# Editing a minibinder against an Escherichia DUF4760 protein

The target, a DUF4760 domain-containing protein from Escherichia (possibly just one domain of it): DVYQSTIALLISSVLLGSGWWVQATVSKVAARKSHTLNTLMNQRNSELFHKKVSSVANTFGLRKTINEIIAKQRLVPNDKDLKNKKVHDEYISAGNDMFFILNYYEFICSGIINGDFDEDSMKECLGQIVPGLEVRAFHFIRIAREISGSSCFCNFVAVSDKWSTNGGSLILRHEKGEPVINNLTHCFEETACYNTTS

The starting binder, 88 residues long: DEDMRRYLPSVERLLEMIREIARSGQSSSQIVFAMMVIPAIMDYLQFELADIMEDDDDDDLAEEIREMLQKLREAYDDLEEALQKQQQ

Backbone model:
């Protein structure tokens, strides 16, 4: 039971950004007995993480910032902006996968802040990954924090700020009023499935 | 390519720390944390391996990455076993 509850809480914290029903499902599995179920969830969680990263990479690439309109449509949908429902549905699906990844790293970053591992060793292995993810997911994080407040992804942002070699977290610099968006390279020049204004 | 060759020793050092946690871990939270970190590193390595094989044919580096991926899978299994022992 303790093993099962611990694994379920870990899985729940990784998945929480996707919605409350995911946490409820994980909690029901955790309430069941058997470390075998916990073991399978851990194996599935590893495979699930890779599937999510692959989905985002296949849709938006690996290094460029996902366009603001895509993040807006995921977080504050507006049917009036929609031109192509099929492409829109693909972008929303990949956007959900990006939030899974962000919550996964938020958990890792909370562990780094809390001293669960030697921070220098974590930085050596994750030091480029965490700030790189901030670049890719910039608009998802920014808009989520505008809606939900500065506690949203706060550990992720804190670690990115600490590990950045370029003046700190892009999110925190933007929130201070720096024009950081002007320096981002976005996935697409134009997103044809949405109405845009110049 | 030289950045990846410098990265692999850092992963090896992390693996040493993870193995210590698996052998004599002080709490289940440390074990669970390490189990979350390994997939993130493996995923990064898997994408770098694919990029090397697509654009570059540095067979030695590709093999080093494959060996590291195997070590990471084994470390994950060791952590899982250690977690079971602590939960008994």
């Amino acid at each position: 039971d303790v093993y099962q509850s611990t694994i379920a809480l870990l899985i729940s914290s990784v998945l929480l950004g996707s919605g409350w029903w995911v946490q409820a499902t994980v909690s029901k599995v955790a309430a069941r007995k058997s470390h075998t179920l916990n073991t399978l969830m851990n194996q599935r969680n590893s495979e699930l993480f890779h599937k999510k990263v692959s989905s985002v990479a296949n849709t938006f690439g690996l290094r460029k910032t996902i366009n603001e309109i895509i993040a807006k449509q995921r977080l504050v949908p507006n049917d009036k902006d929609l031109k192509n429902k099929k492409v829109h549905d693909e972008y929303i699906s990949a956007g959900n996968d990006m939030f899974f990844i962000l919550n996964y790293y938020e958990f890792i970053c909370s562990g780094i802040i809390n001293g669960d591992f030697d921070e220098d060793s974590m930085k050596e292995c994750l030091g480029q990954i965490v700030p790189g993810l901030e670049v890719r997911a910039f608009h998802f994080i920014r808009i989520a924090r505008e809606i939900s407040g500065s506690s949203c992804f706060c550990n992720f942002v804190a670690v990115s700020d600490k590990w950045s070699t370029n003046g700190g977290s892009l999110i925190l610099r933007h929130e201070k009023g720096e024009p950081v968006i002007n320096n981002l390279t976005h996935c697409f020049e134009e997103t044809a499935c949405y109405n845009t204004t110049s | 390519d030289e950045d990846m060759r410098r990265y692999l020793p850092s992963v090896e050092r992390l693996l040493e720390m993870i193995r210590e946690i698996a052998r004599s871990g002080q709490s289940s939270s440390q074990i669970v944390f390490a189990m979350m970190v390994i997939p993130a590193i493996m995923d990064y390595l898997q994408f770098e391996l694919a990029d090397i094989m697509e654009d570059d044919d540095d067979d030695d580096l590709a093999e080093e990455i494959r060996e590291m991926l195997q070590k990471l899978r084994e470390a994950y299994d060791d952590l899982e076993e250690a977690l079971q022992k602590q939960q008994q």

The site was mostly helical. The binder's second helix lay along target residues Phe49, Tyr104, Tyr105, Ile108 and Met122, its first helix faced the stretch from Phe117 to Cys125, and its third reached His35 and Asn42. Nothing was assayed, and all structures and binding effects are model predictions.

Each mutant was made from the best design so far, the incumbent, and compared with it. Edited positions always belong to the binder.

## Lysine at 34, glycine at 87

The first mutant had lysine in place of Ala34 and glycine in place of Gln87, neither of which had consistently touched the target. Predicted binding was essentially unchanged, so the starting design stayed. Lys34 lay against target Phe117 to no evident benefit, and Gly87 found no partner.

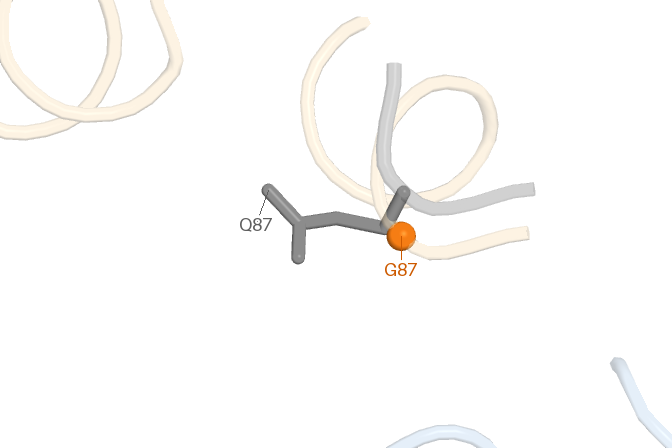
Glycine in place of Gln87, with no target residue near enough to draw; close-ups show old side chains gray, new ones orange and target residues blue. Each close-up shows one of several predicted models, with close polar atoms joined by dashes; the text goes by what most predictions agree on, which may be fewer bonds.

## Tyrosine at 13, methionine at 83

Tyrosine went in place of Arg13, which formed a salt bridge with target Glu124, and methionine in place of Leu83, which had no lasting contact. The result was a large predicted loss, with no reliable placement of the binder. Tyrosine cannot supply the bridge's positive charge, a plausible cause.

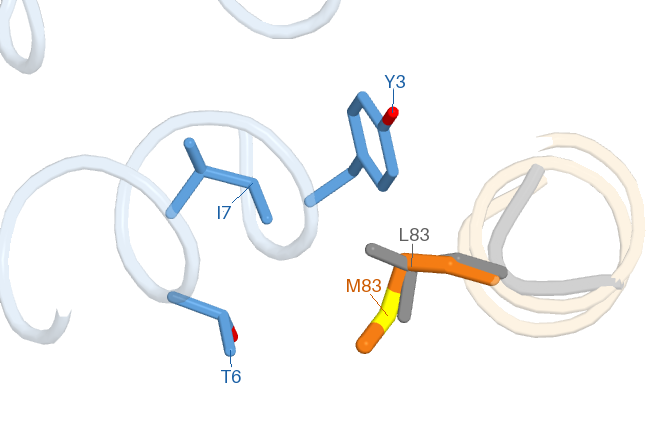
Methionine in place of Leu83, overlaid on the incumbent's pose near target Tyr3, Thr6 and Ile7.

## Histidine at 39, arginine at 87

This mutant carried histidine in place of Pro39, which rested on target Ser46, and arginine in place of the uninvolved Gln87. Predicted binding was much weaker, and the complex's arrangement was uncertain. A bulky, polar ring may have fitted poorly where the compact proline sat.

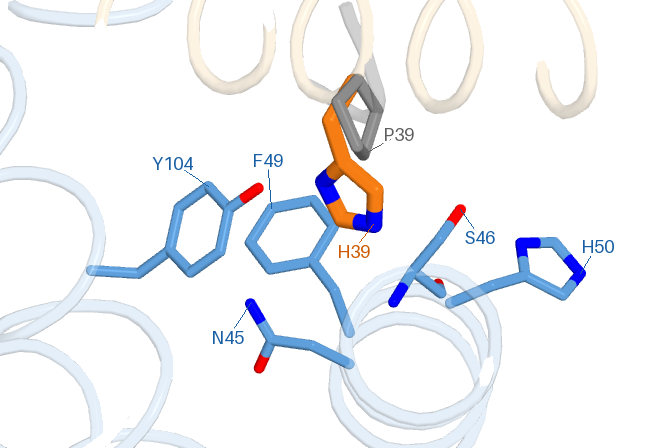
Histidine in place of Pro39, overlaid near target Ser46, Phe49 and Tyr104.

## Leucine at 33, arginine at 87

Leucine in place of Phe33 was paired with arginine in place of Gln87. The phenylalanine had sat among target Ile108, Gly111, Asp116, Phe117 and Met122, while the glutamine had no steady partner. Predicted binding improved, and this became the incumbent.

Leu33 kept those neighbors except Phe117, and Arg87 reached target Ala31 and His35. Binder Met36 also gained target Ile108, and binder Val37 gained Leu126. The smaller leucine perhaps let the helix settle better, though either edit could have contributed. Arginine's tolerance here cast suspicion on histidine in the previous mutant.

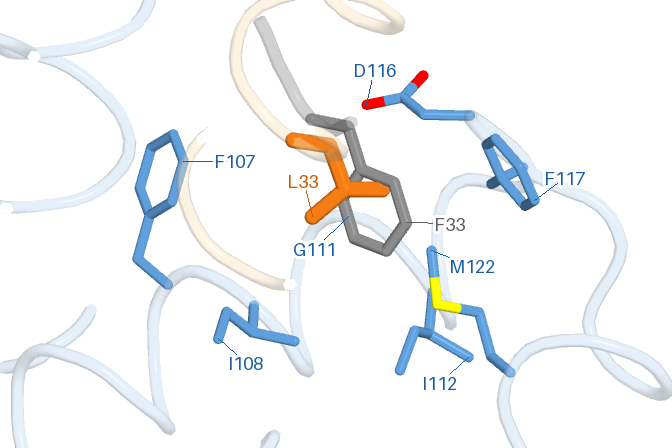
Leucine in place of Phe33, among target Ile108, Gly111, Asp116, Phe117 and Met122.

## Tyrosine at 13, valine at 33

Tyrosine in place of Arg13, the partner of target Glu124, came with valine in place of Leu33, which touched target Ile108 and Met122. The pair was predicted to be strongly deleterious and gave no trustworthy pose. Besides the missing charge, valine may have been too short for the pocket.

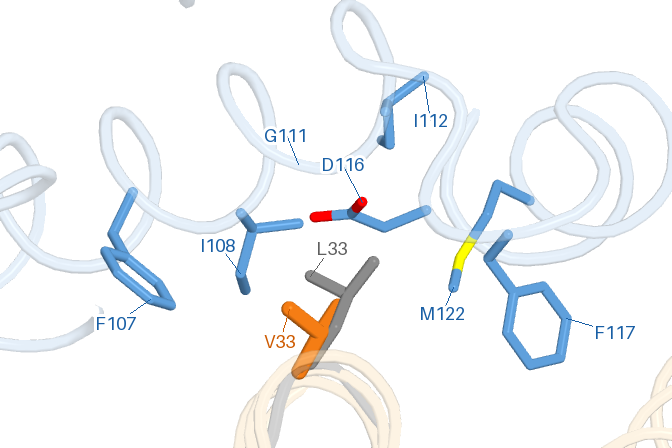
Valine in place of Leu33, overlaid near target Ile108, Phe117 and Met122.

## Alanine at 14, histidine at 47

Alanine in place of Leu14 shortened a side chain touching target Phe117, Ser121 and Cys125. Histidine in place of Phe47 altered one lying on target Val53, Ala57 and Leu62. Predicted binding was sharply reduced, and the binder could not be positioned with confidence. Both edits took away nonpolar surface, so either might have been responsible.

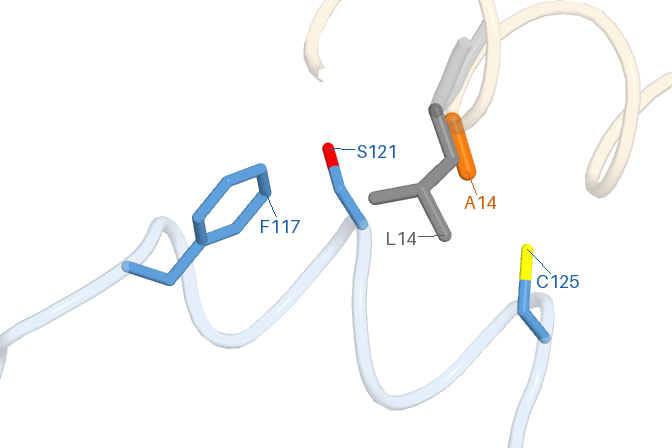
Alanine in place of Leu14, overlaid near target Phe117, Ser121 and Cys125.

## Leucine at 32, isoleucine at 37

Here leucine stood in place of Val32, which touched target Phe107, and isoleucine in place of Val37, which touched target Ile108, Met122 and Leu126. Predicted binding was weaker. Leu32 turned to target Leu10, Ile37 traded Leu126 for Phe117, and binder Met17 and Ile18 lost Phe117. The extra bulk may have disturbed how the helices shared that ring.

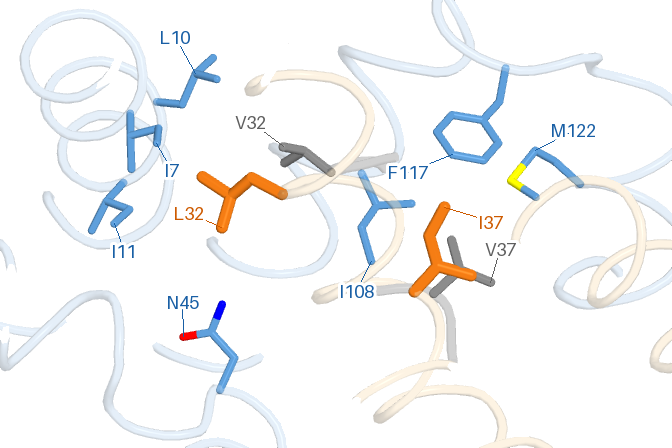
Leucine in place of Val32 and isoleucine in place of Val37, with target Leu10, Ile108, Phe117 and Met122.

## Phenylalanine at 13, alanine at 83

Phenylalanine went in place of Arg13, bridged to target Glu124, and alanine in place of Leu83, which grazed target Asn42. A large predicted loss followed, without a dependable pose. Aromatic replacements for Arg13 had now fared badly beside three different companion edits, suggesting that the salt bridge mattered.

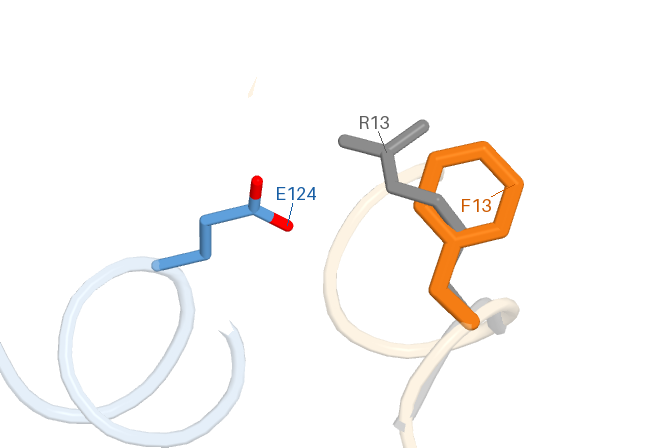
Phenylalanine in place of Arg13, overlaid near target Glu124.

## Arginine at 46, glutamate at 51

This mutant had arginine in place of Gln46 and glutamate in place of Asp51, neither of which held a steady contact in the incumbent. The edits were predicted to be beneficial and were carried forward. Arg46 lay against target His50, and Glu51 just reached target Arg63. Longer side chains probably spanned these gaps better, with glutamate's charge suiting the arginine, but their contributions were not separated.

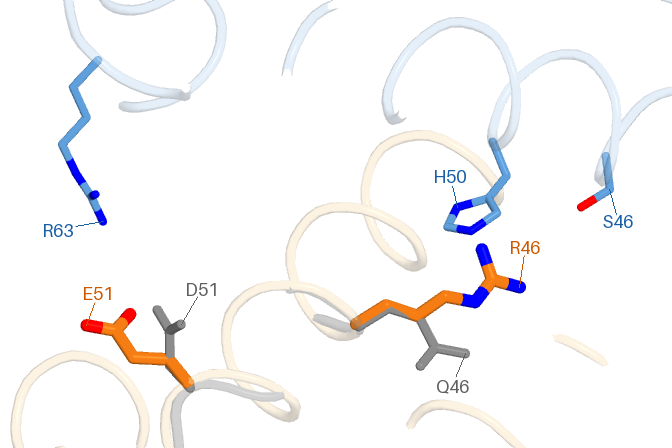
Arginine in place of Gln46 and glutamate in place of Asp51, with target Ser46, His50 and Arg63.

## Lysine at 32, threonine at 43

Lysine in place of Val32, a neighbor of target Phe107, accompanied threonine in place of Asp43, which touched target Phe49 and hydrogen-bonded to His50. Predicted binding fell steeply, leaving the binding mode unresolved. Lysine brought charge to a nonpolar contact, and threonine may have been unable to keep the hydrogen bond.

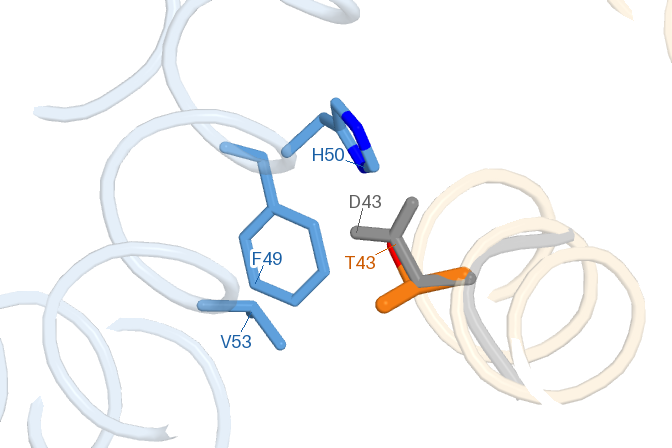
Threonine in place of Asp43, overlaid near target Phe49, His50 and Val53.

## Glutamate at 84, leucine at 87

Glutamate went in place of Gln84, which touched target His35 and Asn38, and leucine in place of Arg87, which had no persistent contact in this incumbent. Predicted binding was reduced. Glu84 kept His35 and hydrogen-bonded to target Thr39, while Leu87 met target Ala31. These contacts did not explain the loss.

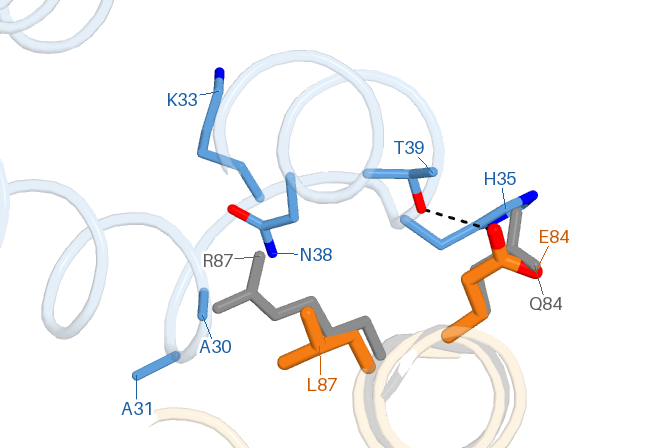
Glutamate in place of Gln84 and leucine in place of Arg87, with target Ala31, His35, Asn38 and Thr39.

## Phenylalanine at 35, valine at 40

The edits were phenylalanine in place of Met35, which lay on target Asn42, and valine in place of Ala40, which touched target Phe49 and Tyr105. They gave a predicted gain and a new incumbent.

Phe35 stayed on Asn42. Val40 kept alanine's partners and added target Tyr104, Leu126 and Ile129, while binder Ser29 gained target Asp116. Valine's branched side chain seemed to fill a hydrophobic hollow that alanine had left partly empty, although it was not tested alone.

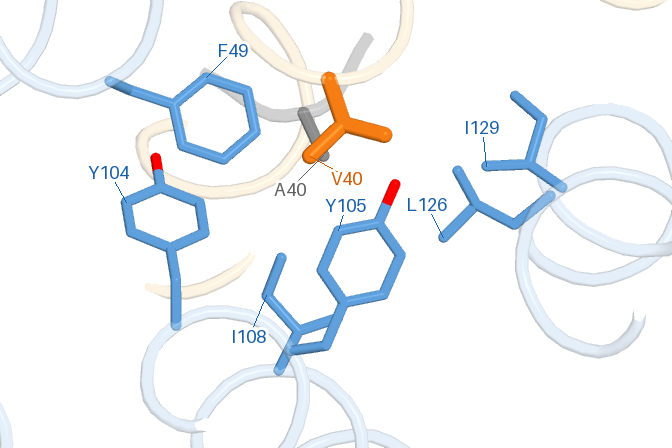
Valine in place of Ala40, among target Phe49, Tyr104, Tyr105, Leu126 and Ile129.

## Threonine at 39, alanine at 40

Threonine in place of Pro39, now resting on target Phe49, was combined with alanine in place of Val40, the occupant of that hollow. Predicted binding was far weaker. Thr39 touched target Ser46, Phe49 and Tyr104, but Ala40 retained only Tyr105, and binder Leu14 and Ile18 lost target Phe117. Emptying the hollow probably hurt, as may losing the proline.

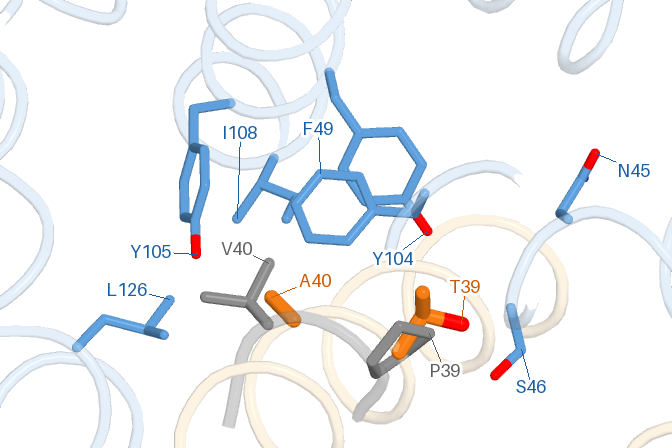
Threonine in place of Pro39 and alanine in place of Val40, with target Ser46, Phe49, Tyr104 and Tyr105.

## Threonine at 39, glutamate at 84

Threonine again went in place of Pro39, beside target Phe49, with glutamate in place of Gln84, which brushed target Asn38 and Thr39. The predicted loss was large. The new threonine hydrogen-bonded to target Ser46 and Tyr104, and Glu84 to target His35, yet binder Leu14 and Ile18 lost target Phe117. The added bonds apparently did not compensate for poorer packing along the first helix.

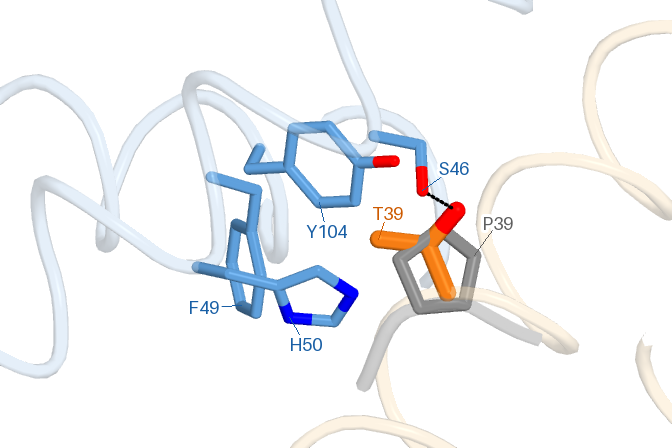
Threonine in place of Pro39, with target Ser46, Phe49, His50 and Tyr104.

## Valine at 41, serine at 80

Valine in place of Ile41 trimmed a side chain touching target Cys125. Serine in place of Glu80 trimmed one that lay on target Asn42 and hydrogen-bonded to the backbone of Gln43. This was predicted to be highly deleterious, and no convincing pose emerged. Either shorter residue may have fallen short of its partner.

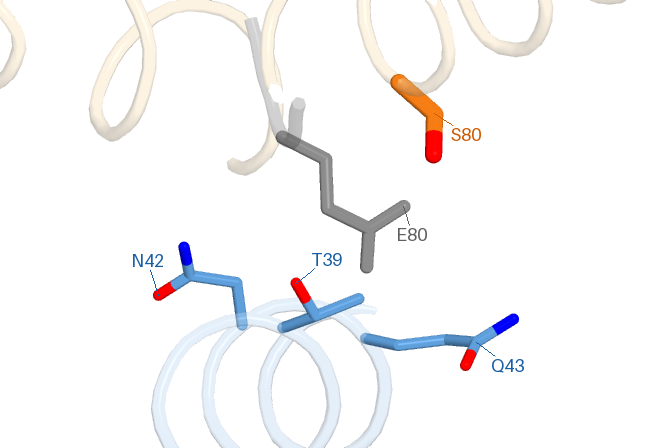
Serine in place of Glu80, near target Thr39, Asn42 and Gln43.

## Tyrosine at 18, valine at 36

Tyrosine stood in place of Ile18, which touched target Phe117, and valine in place of Met36, which touched target Trp21, Tyr104 and Ile108. Predicted binding was greatly reduced. Tyr18 stayed on Phe117. Val36 kept the backbone hydrogen bond to Tyr104 and gained target Phe107, but lost Trp21. Methionine's reach may have mattered, or tyrosine's bulk may have fitted badly.

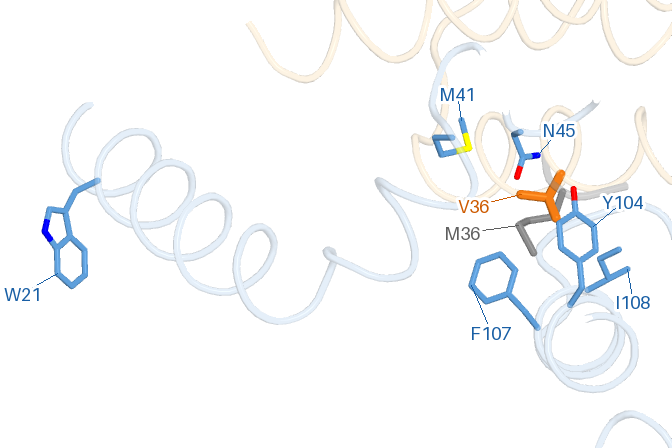
Valine in place of Met36, with target Trp21, Tyr104, Phe107 and Ile108.

## Methionine at 21, threonine at 39

Methionine went in place of Ile21, on target Phe117, and threonine in place of Pro39, on target Phe49. Predicted binding was weaker. Met21 kept Phe117 and Thr39 added target Ser46 and Tyr104, but binder Leu14 and Ile18 again lost Phe117. That recurring pattern suggested the proline helped seat the whole binder.

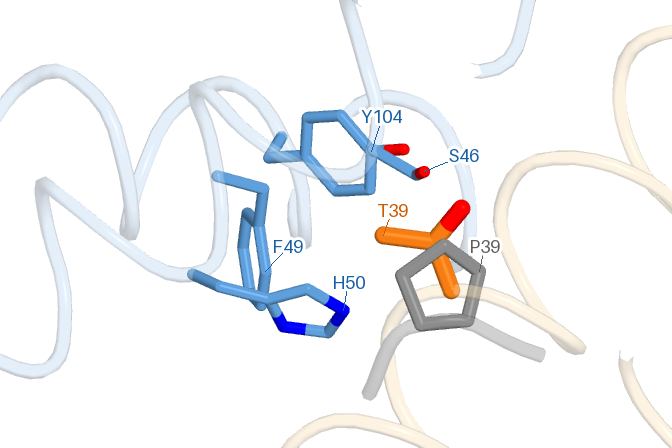
Threonine in place of Pro39, beside target Ser46, Phe49 and Tyr104.

## Serine at 39, lysine at 48

Serine in place of Pro39, against target Phe49, came with lysine in place of Glu48, which formed a salt bridge with target Arg63. The outcome was a large predicted loss. Ser39 hydrogen-bonded to target Tyr104 but left Phe49, Lys48 found no partner, and binder Leu14 and Ile18 lost target Phe117. Charge reversal beside Arg63 probably compounded the proline's removal.

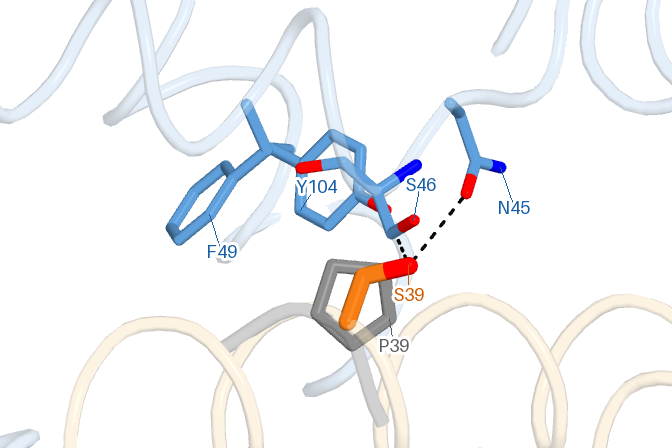
Serine in place of Pro39, with target Asn45, Ser46, Phe49 and Tyr104.

## The overall best design

The design that introduced Phe35 and Val40 finished best: DEDMRRYLPSVERLLEMIREIARSGQSSSQIVLAFMVIPVIMDYLRFELAEIMEDDDDDDLAEEIREMLQKLREAYDDLEEALQKQRQ

It also carried Leu33, Arg46, Glu51 and Arg87. Its predicted binding was far stronger than the starting binder's, with a confidently modelled interface.

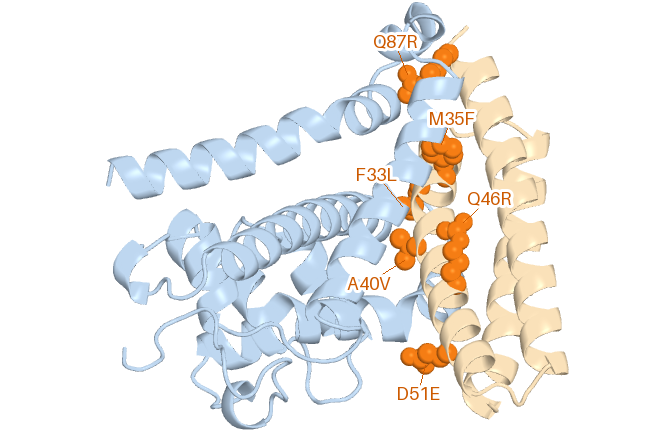
The final complex, target pale blue and binder pale orange, with side chains that differ from the start as orange spheres.

## What the predictions favor

Edits always came in pairs, so preferences at single positions are inferences. The predictions favored a closely fitted hydrophobic second helix: leucine at 33 by target Ile108 and Met122, methionine at 36 reaching Trp21, valine at 37, valine at 40 in the hollow by Tyr105, Leu126 and Ile129, and phenylalanine at 47 on Val53 and Leu62. Proline at 39 was preferred in every comparison. On the first helix, binder Leu14, Met17, Ile18 and Ile21 covered target Phe117.

Around that core, the predictions favored complementary polar side chains: binder Arg13 for target Glu124, Asp43 and Arg46 for His50, Glu48 and Glu51 for Arg63, and Glu80 for the backbone of Gln43. They argued against aromatics at 13, positive charge at 48, shrinking the core to alanine or enlarging the valines at 32 and 37, and trading packing on target Phe117 for new hydrogen bonds.